# Minibinder variants against a Streptomyces anti-sigma factor antagonist

The target is an anti-sigma factor antagonist from Streptomyces.

Target sequence: MSTNDEQGWLRVTQTCRSGVTVITVRGEIDHDTAGPLRLALSAAGDEAVPRVVVDLSGVTFMDSSGLNTFLTAYARFSEAGGWLRLAGPQGSPLRTLRLLGMATVLRCSATVDEALAE

Starting binder: SPPVGIPFVVNPDKKEETKKALREFIKDYRARIERRGKPKPKKTKERIDLVKAELRKGGLDDFIKELNDEDFAILYLFIYAQQ

Modelled complex:
């Protein structure tokens, strides 16, 4: 068993919809908690052409380490001919995205269904 | 090693919104320290000076006066994504 306080603050699950990996994130994203998210994004990037939506609708806090994690994955997936999109940011994550000017760089949609429709 | 992070650029037309967002980040971070029992961020002169320089570059000199050393240390984690 490999649980700890940091794993209890962030939960990451994933599914596949129409050839797109949907990574659902709940809780708080920061330097101490981002490990499971980095692992999920790393695994998604092993696909030949990674197409990934990260569902942020359950995320209650995000600092710049979260954005850095997404930008690293964005660059990797784009290099492989895929893409990374964010869905459902609100509250703290949305403020962080806007404050750091990343909402135009990282394609953000209100819902997962909208991110998949593009 | 040098700080790794996203460039912090203040929109000069939205300085009040930026200050409000930074205050909310500091508040949220302090609440997380208490809730999770985390140690407070390092308050080194280097980190504090780097944050002050970024705030001055963004035209937020008046905001610097509202902040204590712990606030600067928290903002360092926001701006540079480092512990």

All structures and effects on binding here are computed predictions, presumably reasonable but not measured.

## Step 1: R35->M

Binder R35, in helix 1, lies against target W9 and forms a salt bridge with target E28. Where R35->M is made, predicted affinity is preserved. Methionine only grazes W9 and cannot pair with E28, so this salt bridge seems dispensable. The starting design remains the parent, the best design so far.

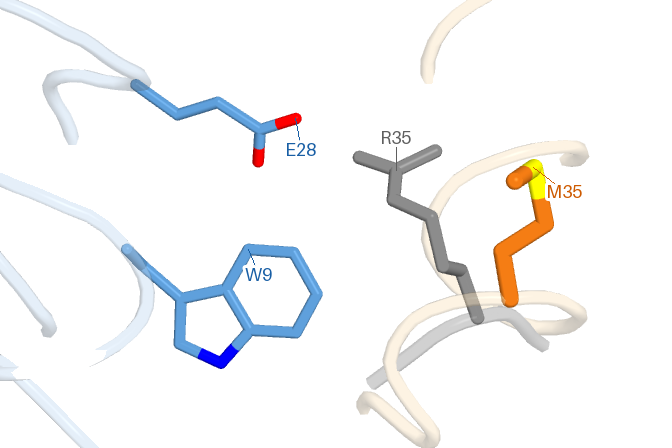
R35->M beside target W9 and E28, with the old side chain gray, the new one orange and target residues blue. In every panel, a dashed line is a polar contact in that particular model; some don't hold up in repeat predictions, and the text doesn't count them.

## Step 2: I6->L

Binder loop residue I6 sits on a hydrophobic patch of target L67, L71, L100 and M102. In silico, the I6->L variant's affinity is on par with the parent's. Leucine reaches only L67 and L100, which may be cover enough for this patch. I6 stays.

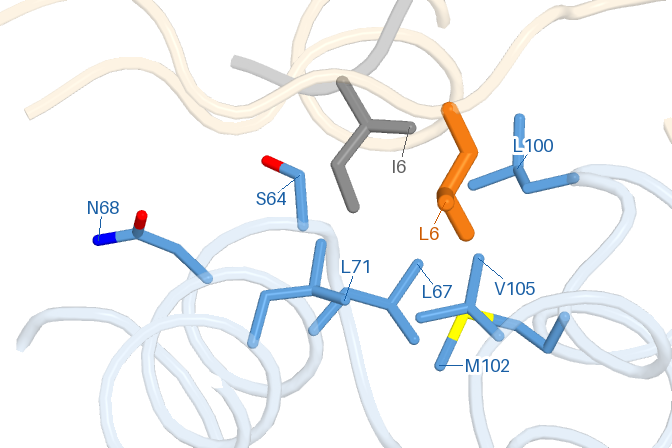
I6->L with target S64, L67, N68, L71, L100, M102 and V105.

## Step 3: Y80->W

Change: Y80->W, at a binder loop residue that just brushes target S64. Predicted effect on the binder's hold: neither tighter nor looser. Tryptophan makes the same marginal contact, so its larger ring apparently adds nothing. Y80 stays.

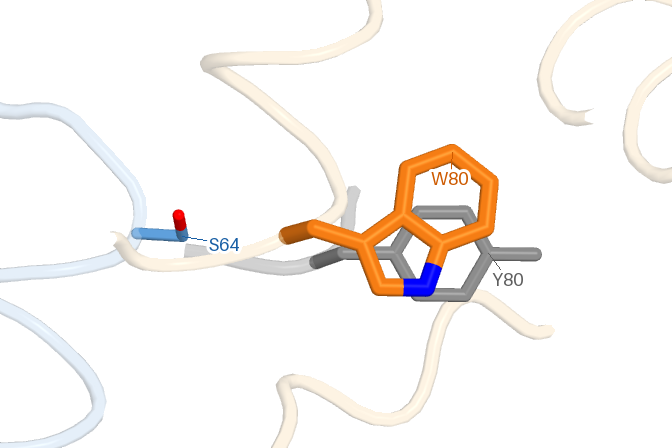
Y80->W beside target S64.

## Step 4: Q83->D

Q83, the binder's last residue, has no stable contact with the target. With Q83->D, modelled affinity holds level. Aspartate only skims target H31, probably too little to matter, and the change is dropped.

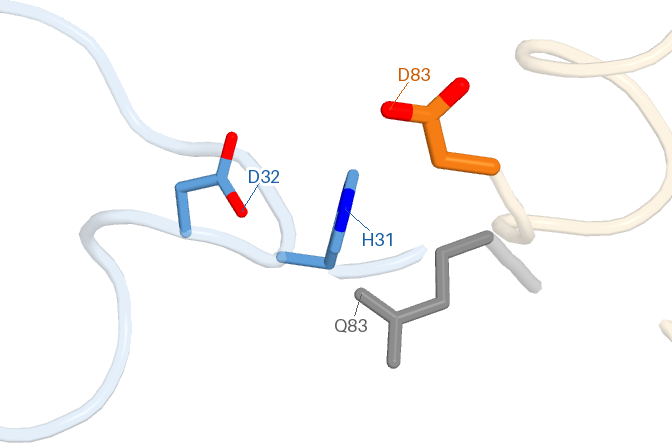
Q83->D near target H31 and D32.

## Step 5: E34->K

Binder E34, in helix 1, makes no lasting target contact. The E34->K variant's computed affinity matches the parent's. Lysine finds no partner on the target either, which likely explains why the charge reversal is tolerated. E34 stays.

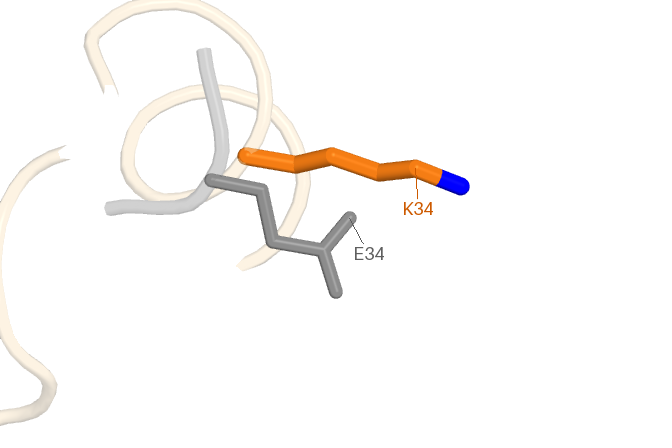
E34->K, with no target residue close enough to be drawn.

## Step 6: R32->N and K38->F

Binder R32, in helix 1, rests against target E28, D30 and F61, forming salt bridges with both acids. Binder loop residue K38 pairs with target D32. Changes: R32->N and K38->F. Predicted effect on the hold: looser.

The variant cannot be placed reliably on the target, so its contacts are unknown. Removing two positive charges opposite an acidic patch is a plausible cause, though neither change is isolated. Both are dropped.

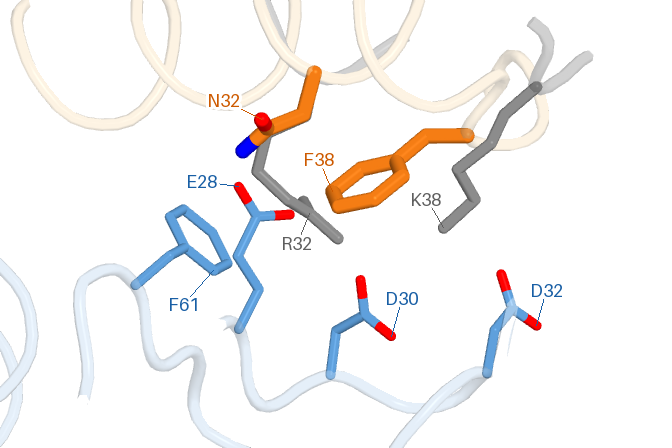
R32->N and K38->F laid onto the parent's pose, with target E28, D30, D32 and F61.

## Step 7: A81->P

A81, in the binder's C-terminal loop, touches target S64 and S65, with a backbone hydrogen bond to S64. Where A81->P is made, predicted affinity climbs.

Proline gives up that bond and settles against target S64 and N68, while binder Q82 gains backbone hydrogen bonds to target H31 and S65. The ring restricts the backbone and may hold the tail in a shape that suits this surface. This variant becomes the parent.

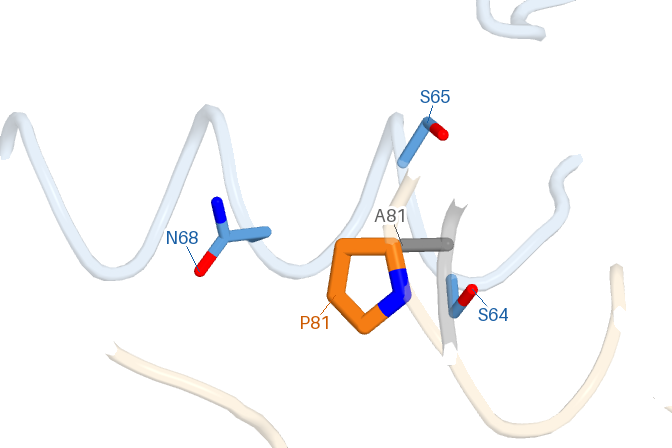
A81->P with target S64, S65 and N68.

## Step 8: R32->H

Binder R32 now leans on target E28 and F61 and pairs its charge with E28 and D30. In silico, the R32->H variant's affinity is level with the parent's. Histidine touches the same residues and hydrogen-bonds to both acids, which may substitute for the salt bridges. R32 stays.

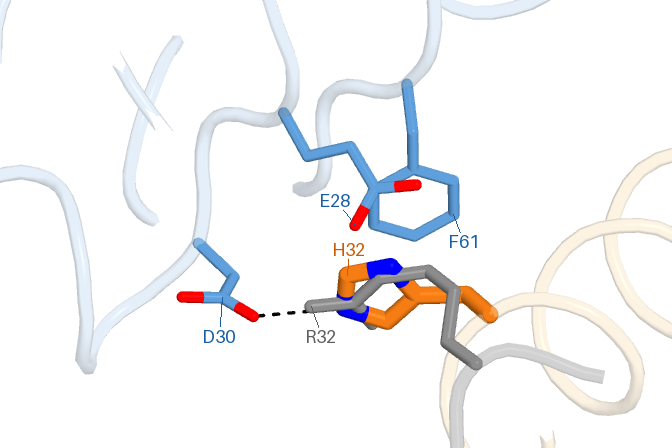
R32->H with target E28, D30 and F61.

## Step 9: I6->Y and Q82->P

In the parent, I6 contacts target L67, N68 and L100. Binder Q82 touches target H31, and its backbone bonds to H31 and S65. Changes: I6->Y and Q82->P. Expected effect on the hold: neither tighter nor looser.

Tyrosine meets target S64, N68 and L100 and hydrogen-bonds to N68. Proline stays against H31 but loses the backbone bonds. A gain and a loss may cancel, or both may be small. Neither change is kept.

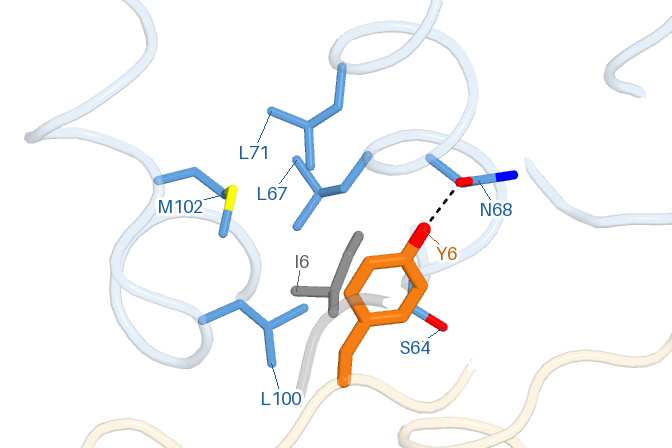
I6->Y with target S64, L67, N68, L71, L100 and M102.

## Step 10: F8->L and R32->A

Binder loop residue F8 rests on target L100, while binder R32 engages target E28, D30 and F61. Where F8->L and R32->A are made together, predicted affinity is preserved.

Leucine shifts to target L99, and binder V9 gains a backbone-to-backbone hydrogen bond with that residue. Alanine scarcely reaches E28 and forms no salt bridges. Opposing effects could be balancing out. The parent stands.

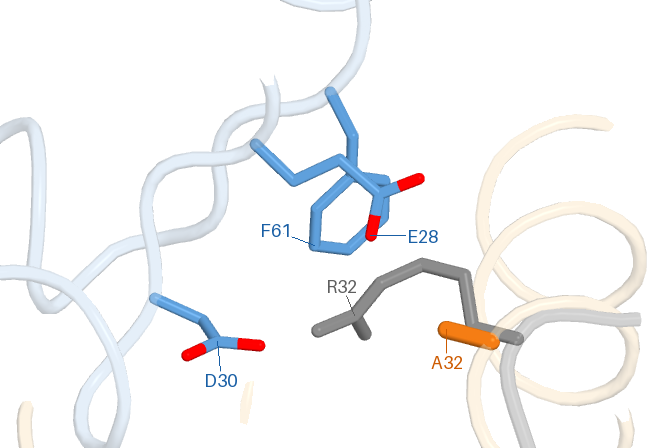
R32->A with target E28, D30 and F61.

## Step 11: F8->L

Binder F8, against target L100, now changes alone. In silico, the F8->L variant's affinity improves over the parent's.

Leucine again lies on target L99, and binder V9 bonds to the L99 backbone and also touches target G101. The smaller side chain probably lets the two backbones approach. By comparison, R32->A appears to have offset this benefit in step 10. F8->L is carried forward.

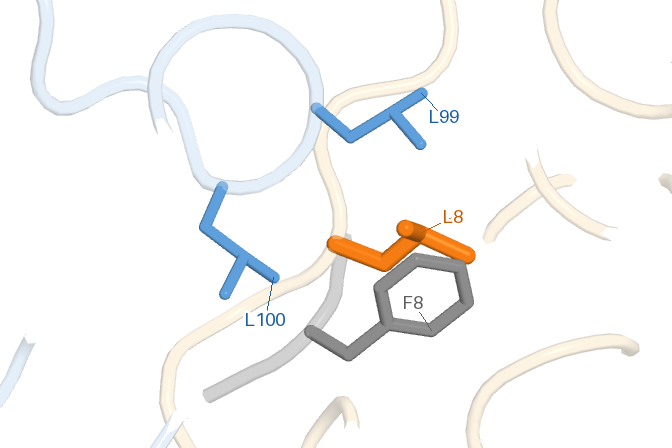
F8->L beside target L99 and L100.

## Step 12: Q82->P

Change: Q82->P, where the binder's glutamine touches target H31 and makes a backbone hydrogen bond to target S65. Modelled effect on the hold: looser.

Proline keeps the H31 contact but loses the bond, plausibly because it lacks a backbone NH and constrains the tail. In step 9, I6->Y or the different parent may have masked this cost. Q82 stays.

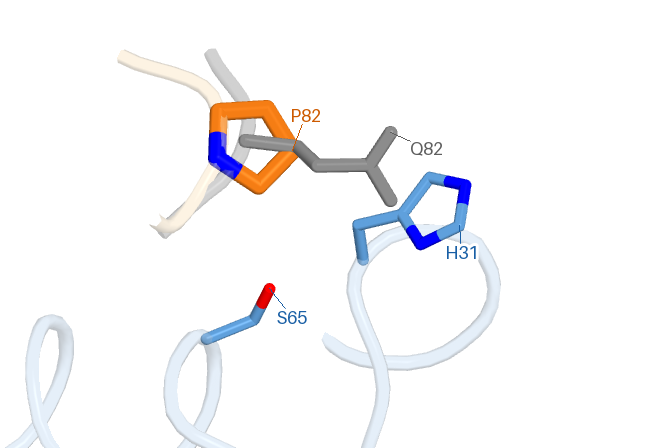
Q82->P with target H31 and S65.

## Step 13: Y80->H and Q83->I

In this parent's tail, the Y80 backbone hydrogen-bonds to target S64 and the Q83 backbone to target H31. With Y80->H and Q83->I, predicted affinity slips. Each new residue only grazes its former partner. The lost bonds may account for the decline, but the two changes cannot be separated here. Both are dropped.

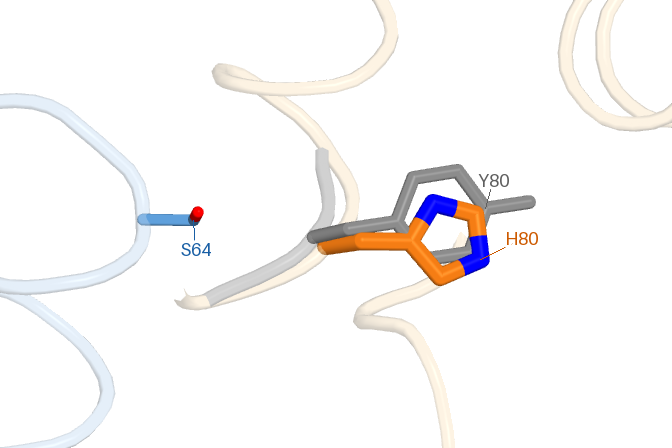
Y80->H beside target S64.

## Step 14: L77->H

Binder L77, in helix 4, holds target S64 through backbone hydrogen bonds. The L77->H variant's computed affinity rises above the parent's.

Histidine makes the same bonds. Elsewhere, binder I6 gains contact with target S64, binder R32 leaves target E28 and lies against D30, and binder K38 loses a salt bridge with D30. These mixed shifts do not explain the gain. L77->H joins the parent.

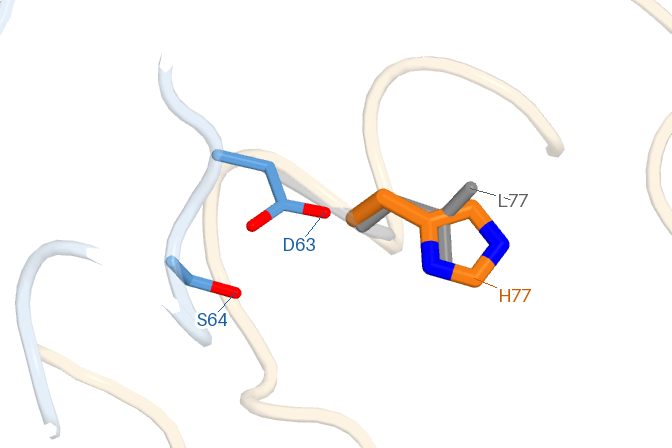
L77->H with target D63 and S64.

## Step 15: Q82->P

Binder Q82 now touches target H31 and bonds through its backbone to both H31 and S65. Change: Q82->P. Predicted effect on the hold: looser. Proline lies against both residues but bonds to neither, suggesting that contact alone cannot replace the hydrogen bonds. Q82 stays.

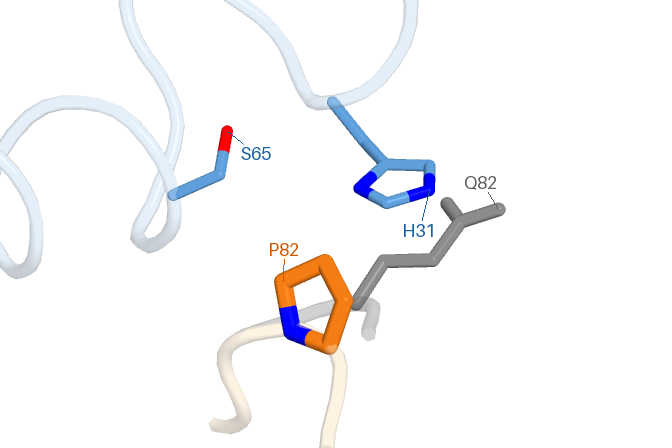
Q82->P beside target H31 and S65.

## Step 16: Y80->H

Binder Y80 meets the target through a backbone hydrogen bond to S64. Where Y80->H is made alone, predicted affinity falls sharply.

Histidine retains the bond, so the contacts leave this large loss unexplained. Since tryptophan is tolerated in step 3, a larger, more hydrophobic ring may help support the binder's own structure. Y80 stays.

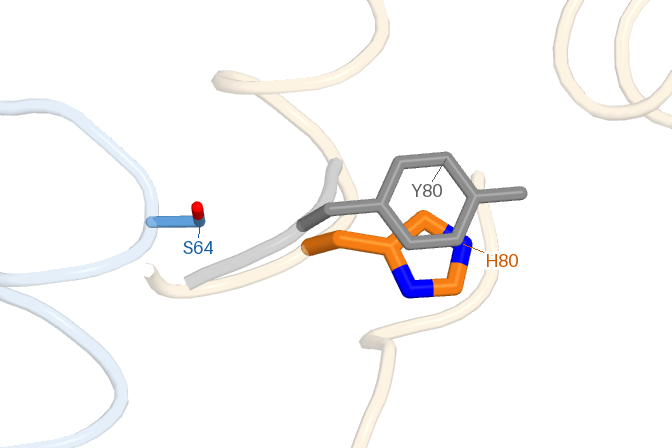
Y80->H with target S64.

## Step 17: F78->L

Binder F78, in helix 4, presses on target T96 and L100. In silico, the F78->L variant's affinity improves greatly over the parent's.

Leucine contacts target T96 and L99, and its backbone hydrogen-bonds to target S64. Phenylalanine also makes that bond in the starting design and the step 16 variant, so the bond alone is an unlikely cause. A smaller, branched side chain may simply fit this target helix better. F78->L is carried forward.

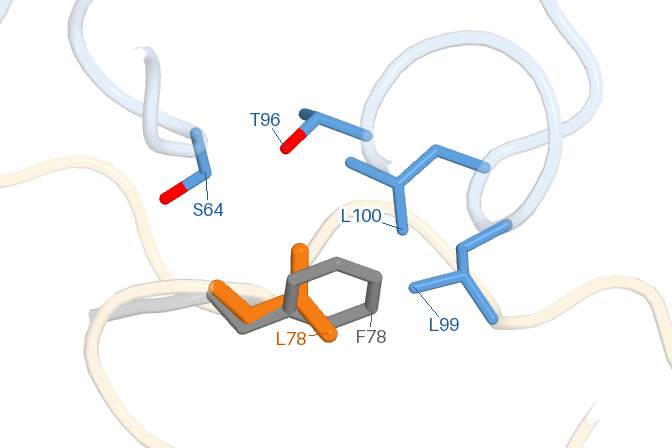
F78->L with target S64, T96, L99 and L100.

## Step 18: Q82->P

Binder Q82 still touches target H31, with backbone bonds to H31 and S65. Change: Q82->P. Expected effect on the hold: looser. Proline again touches both residues without bonding, so these bonds seem to matter even with binder L78 in place. The change is dropped.

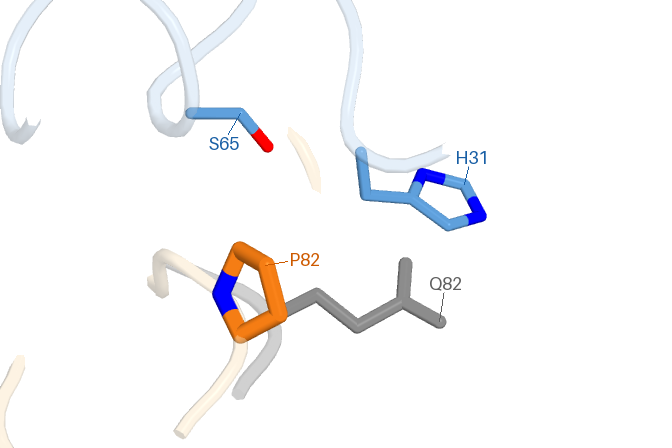
Q82->P near target H31 and S65.

## Step 19: A21->D and R32->V

In binder helix 1, A21 touches target L99, while R32 lies on target D30 and F61 and forms a salt bridge with D30. Where A21->D and R32->V are made, predicted affinity climbs.

Aspartate keeps the L99 contact, reaches target R95 and forms a salt bridge with target R98. Valine retains only F61, but binder K38 now pairs with D30 and binder R36 settles against target E28. The new charge pair may supply the gain while neighbours cover the acidic patch, though neither change is tested alone. Both are kept.

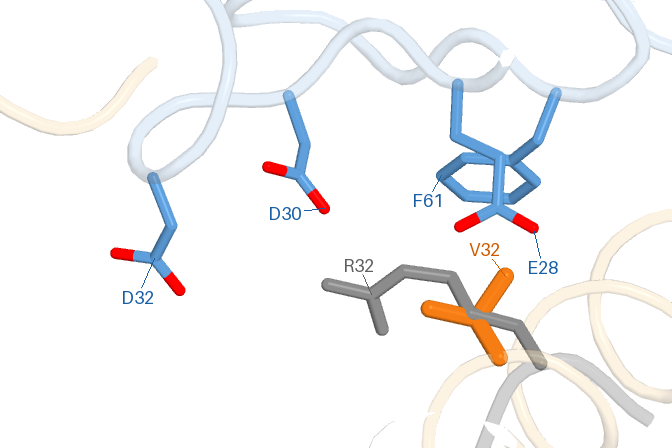
R32->V with target E28, D30, D32 and F61.

## The design with F8->L, A21->D, R32->V, L77->H, F78->L and A81->P

The step 19 variant ranks best overall. Its predicted binding is far better than the starting design's, and its interface is modelled with confidence.

Final binder: SPPVGIPLVVNPDKKEETKKDLREFIKDYRAVIERRGKPKPKKTKERIDLVKAELRKGGLDDFIKELNDEDFAILYHLIYPQQ

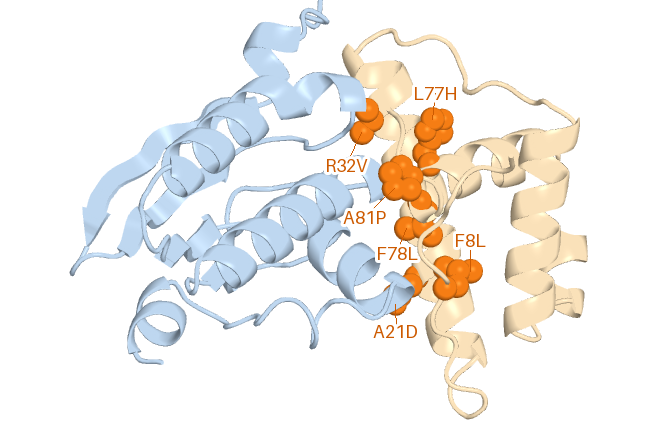
The final complex, with the target pale blue, the binder pale orange and side chains that differ from the start as orange spheres.

## What this target wants from a binder

The predictions favor medium-sized aliphatic side chains against target L67, T96, L99 and L100. Leucine outranks phenylalanine at binder positions 8 and 78, by a wide margin at 78, while position 6 accepts isoleucine or leucine. Binder F25 and Y29 cover target F61, though neither is varied.

Around target H31, S64 and S65, they favor backbone hydrogen bonds from binder positions 77, 78, 80 and 82. The preferred residues here include histidine at 77, a large aromatic at 80 and proline at 81. Histidine at 80 and proline at 82 are best avoided.

Elsewhere they favor complementary charge: binder D21 and D28 opposite target R98 and R95, and binder R35, R36 and K38 opposite target E28, D30 and D32. Not every salt bridge is needed, since position 35 tolerates methionine and position 32 accepts histidine or, alongside D21, valine. Both of those residues at 32 keep contact with target F61, whereas alanine loses it and appears costly. Removing the charges at 32 and 38 together, as R32->N with K38->F does, is predicted to weaken binding.